User: A tryptophan sits in a loop at this site on YALI0A21098p, a Yarrowia protein, and a 76-residue minibinder is modelled against it.

The target sequence is: MNTKELFGGALTALVPTSFADASQFRQVPDTQEVFVDDGPAEESLIFDILEKISDADDTAIKTHFGEIVAINGGESRIVTSEQLQGTEYPIWTCLGEQETKKWGKESEELTKVTICVALIRLEKVSTDIVISYNVLKGERAQEGYERLKEIAKSFKVNDWNLFG

The starting binder is: MDIKEFYIYLRKKKELDKDAIRRLLLQYFPDISPEELERLVKILWLLYFADKQRGLPYEEEEEGGGGRRRRRRRRR

Here is the predicted structure of the unmutated complex.
């Protein structure tokens, strides 16, 4: 993975070297960075800048995961969750799963998707940074989760004026 | 039609698979090489999945149901 400039360089984080920037294929909102695997894995990585939700730190990651999976509906669960240690900002992560019926398969066939989420809480600017790593091939779920944790640990704010 | 306009067309579909993306790419980009075709099928499918999974706000029609919290970034 290599360090990438995000949001005009105001933020930086590691991104897998095989991932292509979605800005090549669509206009990207000012609050997002989106990367998709240009290699053999079916994986994607999204950075979202959101207003900090009022949930306490230990429940906020569950709320963010729930809002992500609610868009499609279908059964979902959090497999594991943890707070990363020794980080400059509070970072929570979870490995989750969702069953989905759509997007490139026969409409009756269910596909299980791994959704790894990191929450970085920037109290100073009342901001929740939500990082998600989607893994469509189940045998890669644990590796995807380890990648997400490394990406979240690498996160840096270089210019706080991004937030206002 | 360029690739960004093509993707706007794709993301409006309620249901899309890789075979449909392949057929549409050949229709709108008939000179595409086989290698680039399969690369774009994979990339555009993953992007479509990510956009639909996250309800990414590029059109207001995705704000129904469970609703997303508004994302904020102050302009300077």
């Amino acid at each position: 993975m290599n360090t990438k400039e995000l949001f005009g360089g105001a933020l930086t984080a590691l991104v897998p070297t095989s991932f292509a920037d979605a800005s090549q294929f669509r206009q990207v909102p000012d609050t997002q960075e989106v990367f998709v695997d240009d290699g053999p894995a079916e994986e994607s990585l999204i950075f979202d800048i959101l207003e900090k939700i009022s949930d306490a730190d230990d429940t906020a990651i569950k709320t963010h995961f729930g809002e992500i999976v609610a868009i499609n509906g279908g059964e979902s669960r959090i497999v594991t969750s943890e707070q990363l240690q020794g980080t400059e900002y509070p970072i929570w992560t979870c490995l989750g799963e969702q069953e989905t019926k759509k997007w490139g398969k026969e409409s009756e066939e269910l596909t299980k998707v791994t959704i790894c989420v990191a929450l970085i809480r920037l109290e100073k600017v009342s901001t929740d940074i939500v990082i998600s790593y989607n893994v469509l091939k189940g045998e890669r779920a644990q590796e995807g989760y380890e990648r997400l944790k490394e990406i979240a640990k690498s996160f840096k704010v270089n210019d706080w004026n991004l937030f206002g | 039609m360029d690739i960004k306009e093509f993707y706007i067309y794709l993301r409006k579909k309620k249901e899309l698979d890789k075979d449909a993306i392949r057929r549409l790419l050949l229709q709108y980009f008939p000179d595409i090489s086989p290698e680039e075709l399969e690369r774009l099928v994979k990339i555009l499918w993953l992007l479509y999945f990510a956009d639909k999974q996250r309800g990414l706000p590029y059109e207001e029609e995705e704000e129904g149901g469970g609703g997303r919290r508004r994302r904020r970034r102050r302009r300077r």

How do they meet?

Model: The binder's third helix supplies most of the contact, touching that tryptophan, the target's W103, along with its F25, R26 and the stretch from V36 to E42. All structures and outcomes here are computed from modelled interfaces, not measured.

User: Would Y48L in the binder be expected to raise or lower binding?

Model: Neither, most likely. Y48, on the third helix, rests against the target's W103, while leucine finds no lasting partner. That ring contact seems dispensable.

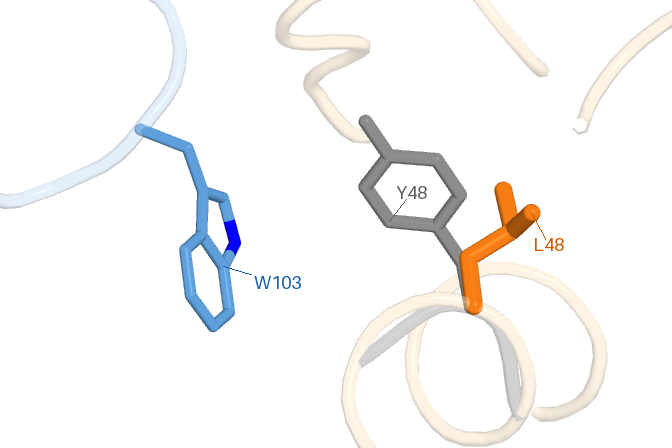
Y48L beside the target's W103, with the old side chain gray, the new one orange and target residues blue. Throughout, dashed lines are the polar contacts of just the one model drawn; some don't hold up in repeat predictions, and the text doesn't count them.

User: Should I expect Y48V to leave binding intact, or change it?

Model: Leave it intact, by the prediction. Valine still reaches the target's W103, so a small aliphatic group apparently serves as well as tyrosine.

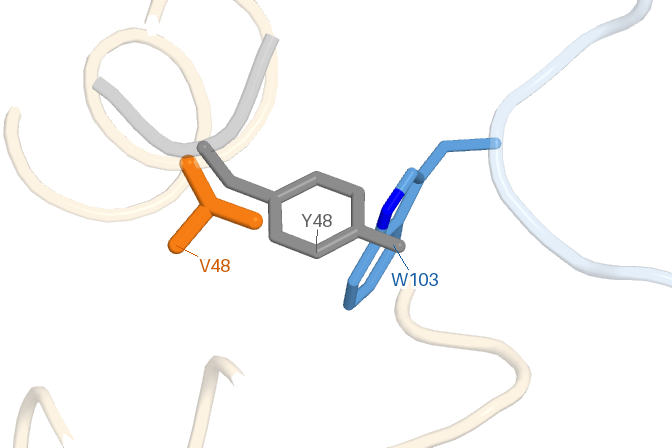
Y48V with the target's W103.

User: What's the binding verdict on R39K?

Model: Unfavorable: weaker predicted binding. R39, on the third helix, forms a salt bridge with the target's D38, which lysine hardly reaches. Charge alone seems insufficient without arginine's longer, broader tip.

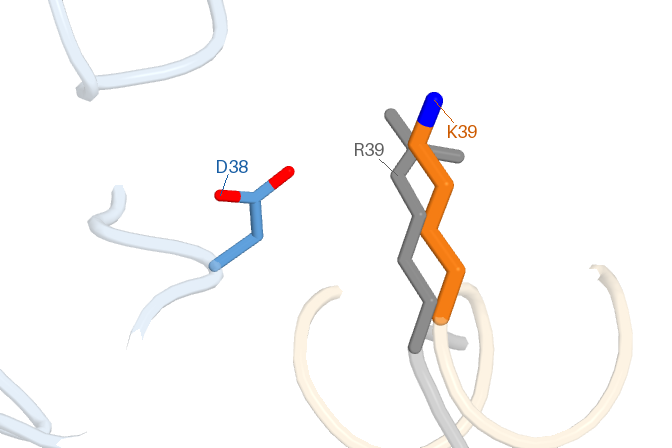
R39K with the target's D38.

User: Is Y48P predicted to raise or lower binding?

Model: Probably neither. Proline keeps contact with the target's W103, though the binder's K4 and K42 lose hydrogen bonds to the target backbone. Position 48 tolerates even a residue that usually strains helices.

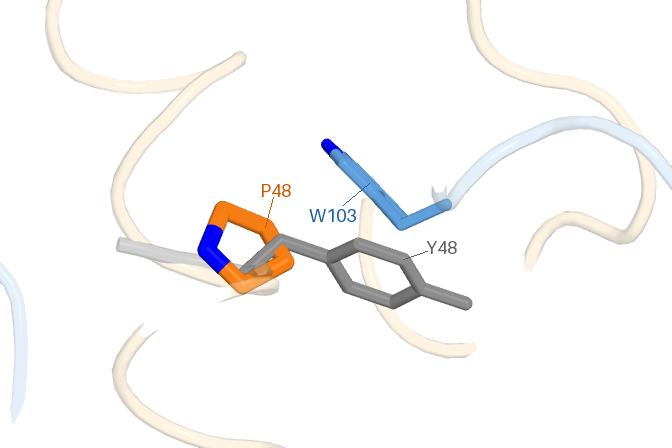
Y48P with the target's W103.

User: Should I expect K18H to leave binding intact?

Model: Yes, it is predicted to. K18, on the second helix, pairs with the target's E42, and histidine only grazes it. Either that salt bridge matters little, or new backbone hydrogen bonds from the binder's K52 and Q53 to the target's N72 compensate.

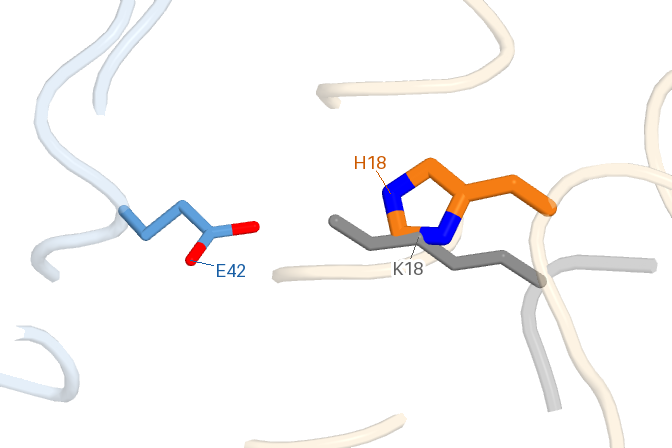
K18H with the target's E42.

User: And the verdict on K42V?

Model: Unfavorable, with weaker binding expected. The binder's K42, on the third helix, hydrogen-bonds to the backbone of the target's D38 and G39. Valine touches D38 but has no polar group to offer that loop, which probably explains the loss.

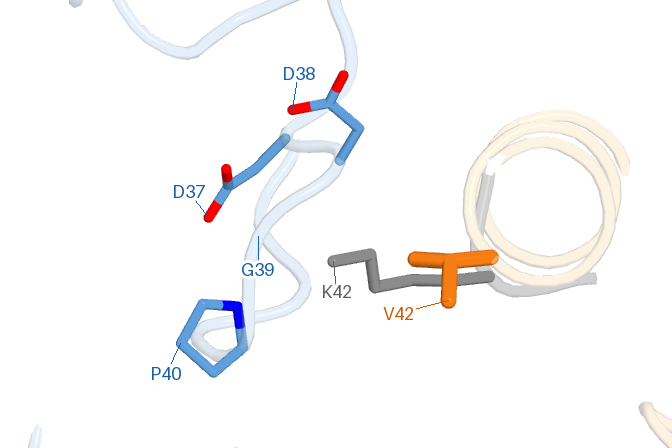
K42V with the target's D37 to P40.

User: Would L47Y be expected to raise or lower binding?

Model: It is predicted to lower it sharply. L47 sits midway along the third helix against the target's A22, R26 and V36. With tyrosine the binder cannot be placed reliably, so crowding by the ring is only an inference.

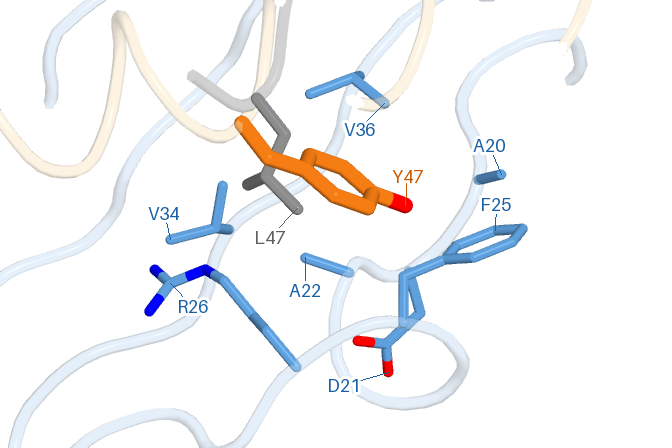
L47Y among the target's A22, F25, R26 and V36.

User: Should I expect L46N to change binding?

Model: Yes, much for the better in the prediction. The binder's L46 lies against the target's V36, D37 and E42. Asparagine stays beside E42 and hydrogen-bonds to the backbone of D37 and G39, and the binder shifts. An amide seems to suit this polar loop better than leucine. This mutant becomes the best design so far, and later changes build on it.

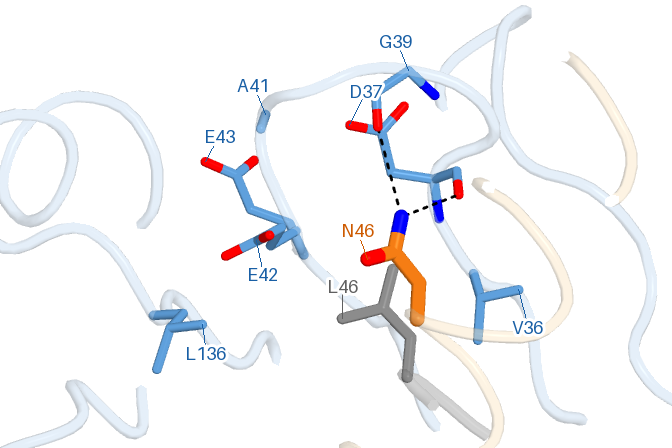
L46N with the target's V36, D37, G39 and E42.

User: What's the verdict on L47F?

Model: Strongly unfavorable for predicted binding. Leucine now nestles among the target's A22, F25 and V36, while phenylalanine yields no trustworthy placement. Both aromatics fare badly, pointing to ring size or shape rather than tyrosine's hydroxyl.

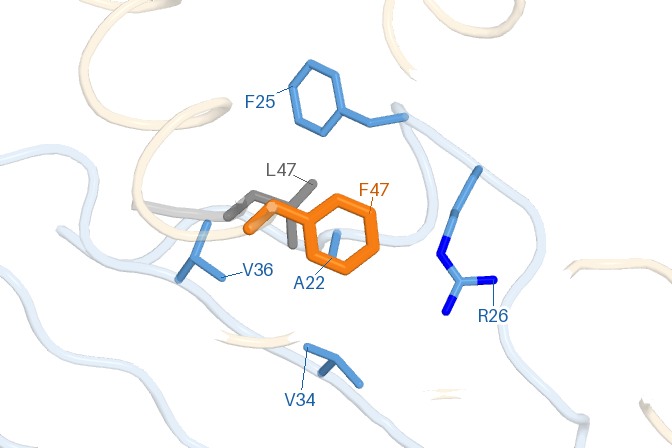
L47F among the target's A22, F25 and V36.

User: Is R54A predicted to raise or lower binding?

Model: It is expected to lower it greatly. R54, late in the third helix, lies along the target's I46 and I68 and hydrogen-bonds to its S132 and N134. Alanine merely brushes the surface, apparently lacking both the long nonpolar stem and the polar tip this spot uses.

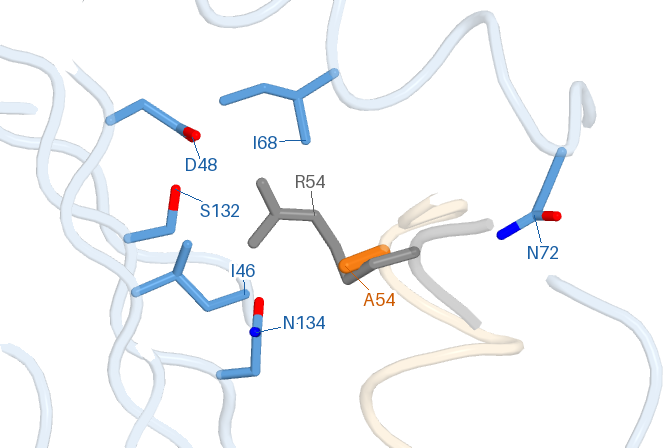
R54A with the target's I46, I68, S132 and N134.

User: Should I expect D51P to leave binding intact, or change it?

Model: The prediction is a large change for the worse. The binder's D51 forms a salt bridge with the target's R26. Proline scarcely meets R26, and the binder moves. Lost charge and helix strain could both contribute.

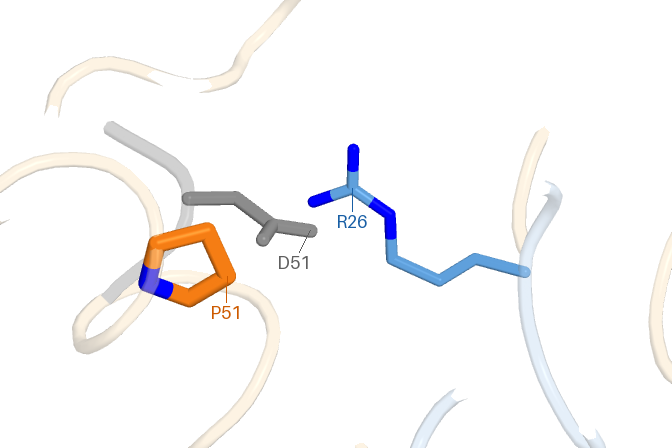
D51P with the target's R26.

User: What about Q53I?

Model: Unfavorable: binding is modelled as weaker. Q53, also on the third helix, makes a backbone hydrogen bond to the target's N72. Isoleucine loses it and leans on the target's N134 instead, seemingly a poor trade in these polar surroundings.

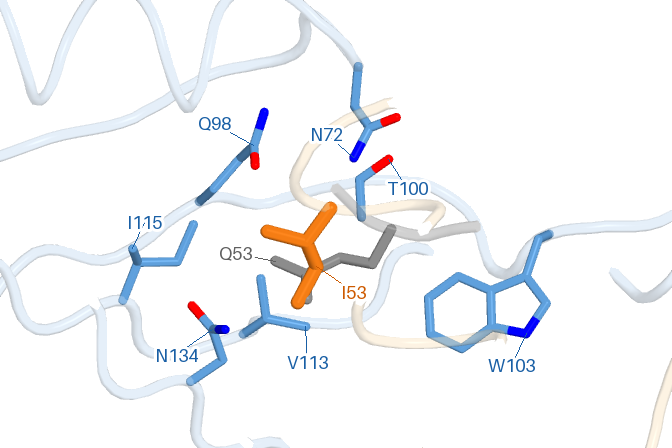
Q53I with the target's N72 and N134.

User: Would D51E be expected to raise or lower binding?

Model: Lower it greatly, the prediction says. Glutamate keeps the salt bridge with the target's R26, so charge cannot explain this. The binder's L47 loses the target's A22 and F25, hinting that the longer side chain disturbs the helix's seating.

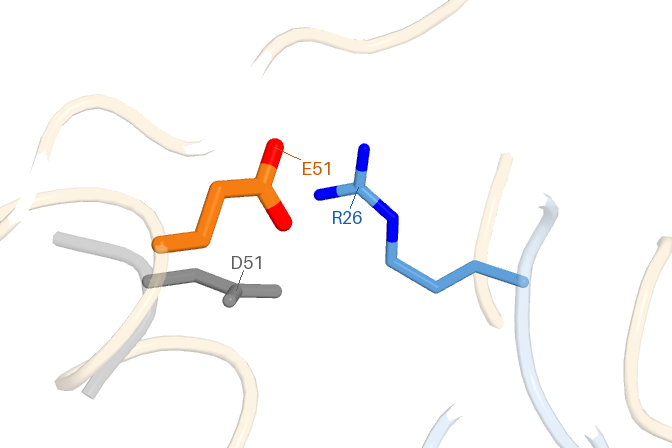
D51E with the target's R26.

User: Should I expect I43Y to change binding?

Model: Yes, it is expected to be far weaker. I43, on the third helix, fits against the target's A20, F25 and D38. Tyrosine reaches more of the target and hydrogen-bonds to A20's backbone, but the binder shifts and its L16 loses a backbone bond to the target's G104. The bulk may cost more than it adds.

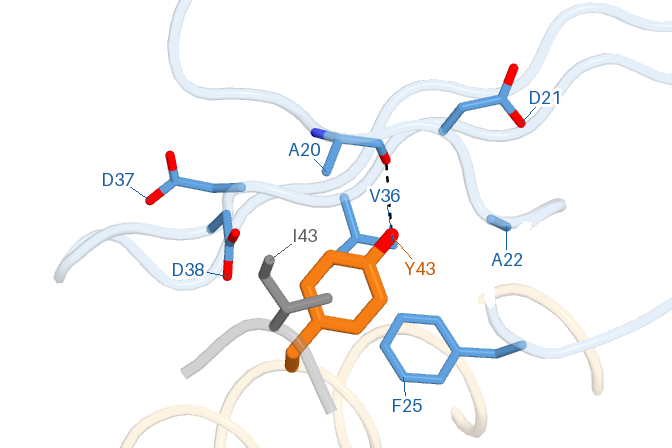
I43Y among the target's A20, F25 and D38.

User: What's the verdict on D51S?

Model: Very unfavorable, with much weaker computed binding. Serine hydrogen-bonds to the target's R26 but cannot form a salt bridge. Taken with glutamate, this suggests that both aspartate's charge and its length matter.

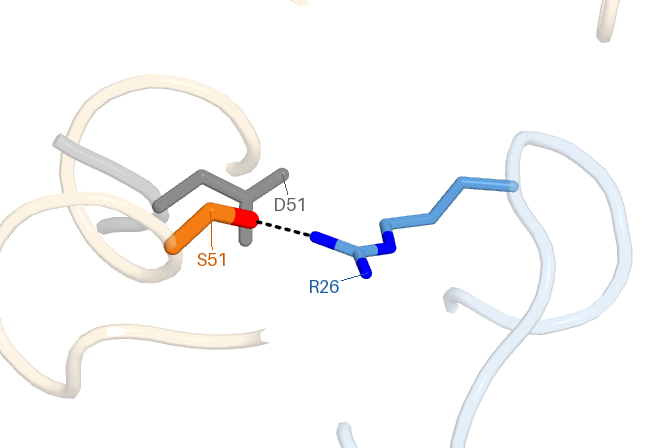
D51S with the target's R26.

User: Is K42N predicted to raise or lower binding?

Model: It is expected to raise it. With N46 present, the binder's K42 touches the target's D38 and G39 without hydrogen-bonding to them. Asparagine restores a bond to D38's backbone, plausibly supplying what valine could not. The binder's W45 also gains a hydrogen bond to the target's E42, while its K18 loses the salt bridge there. L46N+K42N is now the best design so far.

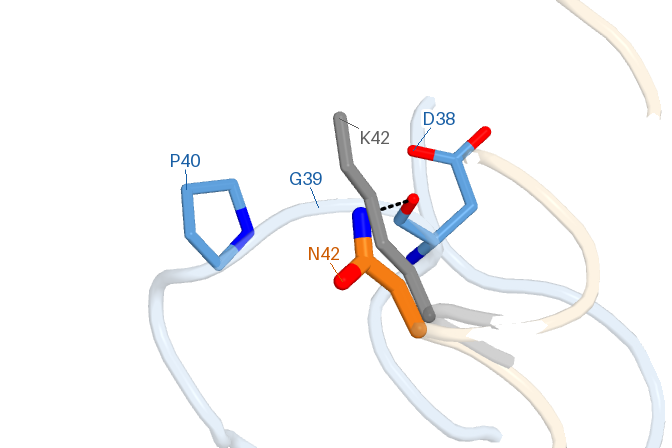
K42N with the target's D38, G39 and P40.

User: Should I expect Q53R to leave binding intact?

Model: No, it is predicted to weaken it. The binder's Q53 now hydrogen-bonds to the target's Q98, T100 and W103, besides N72. Arginine keeps N72 and Q98 but loses the others. Glutamine's shorter amide, able to donate and accept, seems the better match.

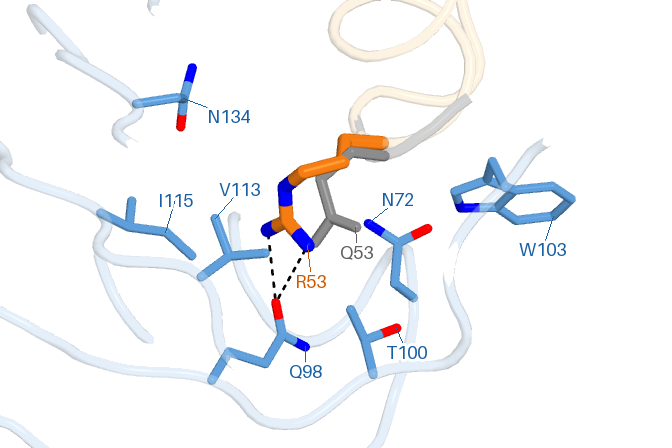
Q53R with the target's N72, Q98, T100 and W103.

User: And the verdict on D51K?

Model: Strongly unfavorable: far weaker predicted binding. The salt bridge with the target's R26 disappears, and lysine ends up only skimming the target's S44 and L136. Repulsion from R26 is a plausible cause.

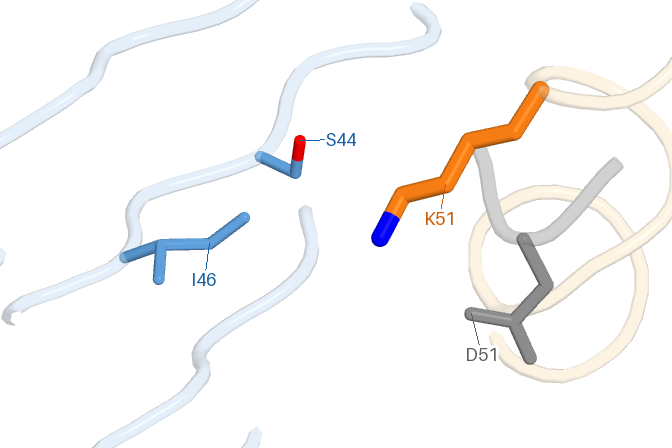
D51K near the target's S44 and I46, with the old binder laid onto the new pose.

User: Which design comes out best overall?

Model: L46N+K42N, which is predicted to bind far better than the start.

Its sequence is: MDIKEFYIYLRKKKELDKDAIRRLLLQYFPDISPEELERLVNILWNLYFADKQRGLPYEEEEEGGGGRRRRRRRRR

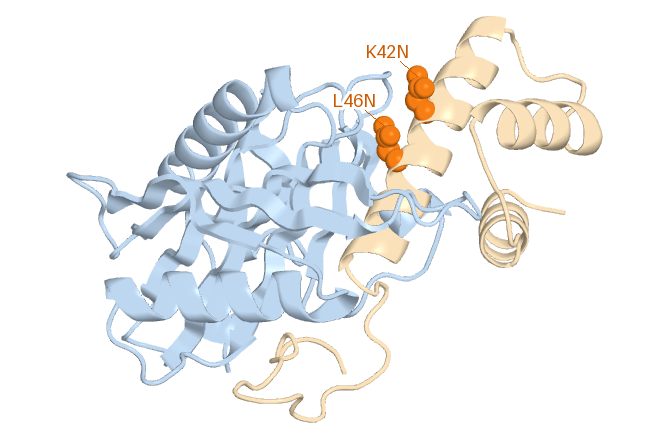
The final complex, with the target pale blue, the binder pale orange and the changed side chains as orange spheres.

User: So what does this target want from a binder?

Model: The predictions favor a helix with small amides at binder positions 42 and 46, hydrogen-bonding to the backbone of the target's D37 to G39, and arginine at 39 pairing with the target's D38. They favor branched aliphatic side chains at 43 and 47 beside the target's F25, and aspartate at 51 facing its R26. Glutamine at 53 suits the target's polar Q98 and T100, while arginine at 54 spans its I46, I68 and S132.

Binder position 48 is permissive, and 18 accepts histidine. The predictions argue against aromatic rings at 43 and 47, valine at 42, alanine at 54, isoleucine or arginine at 53, and every replacement tried at 51. Keeping the charge is no safeguard, as R39K and D51E suggest.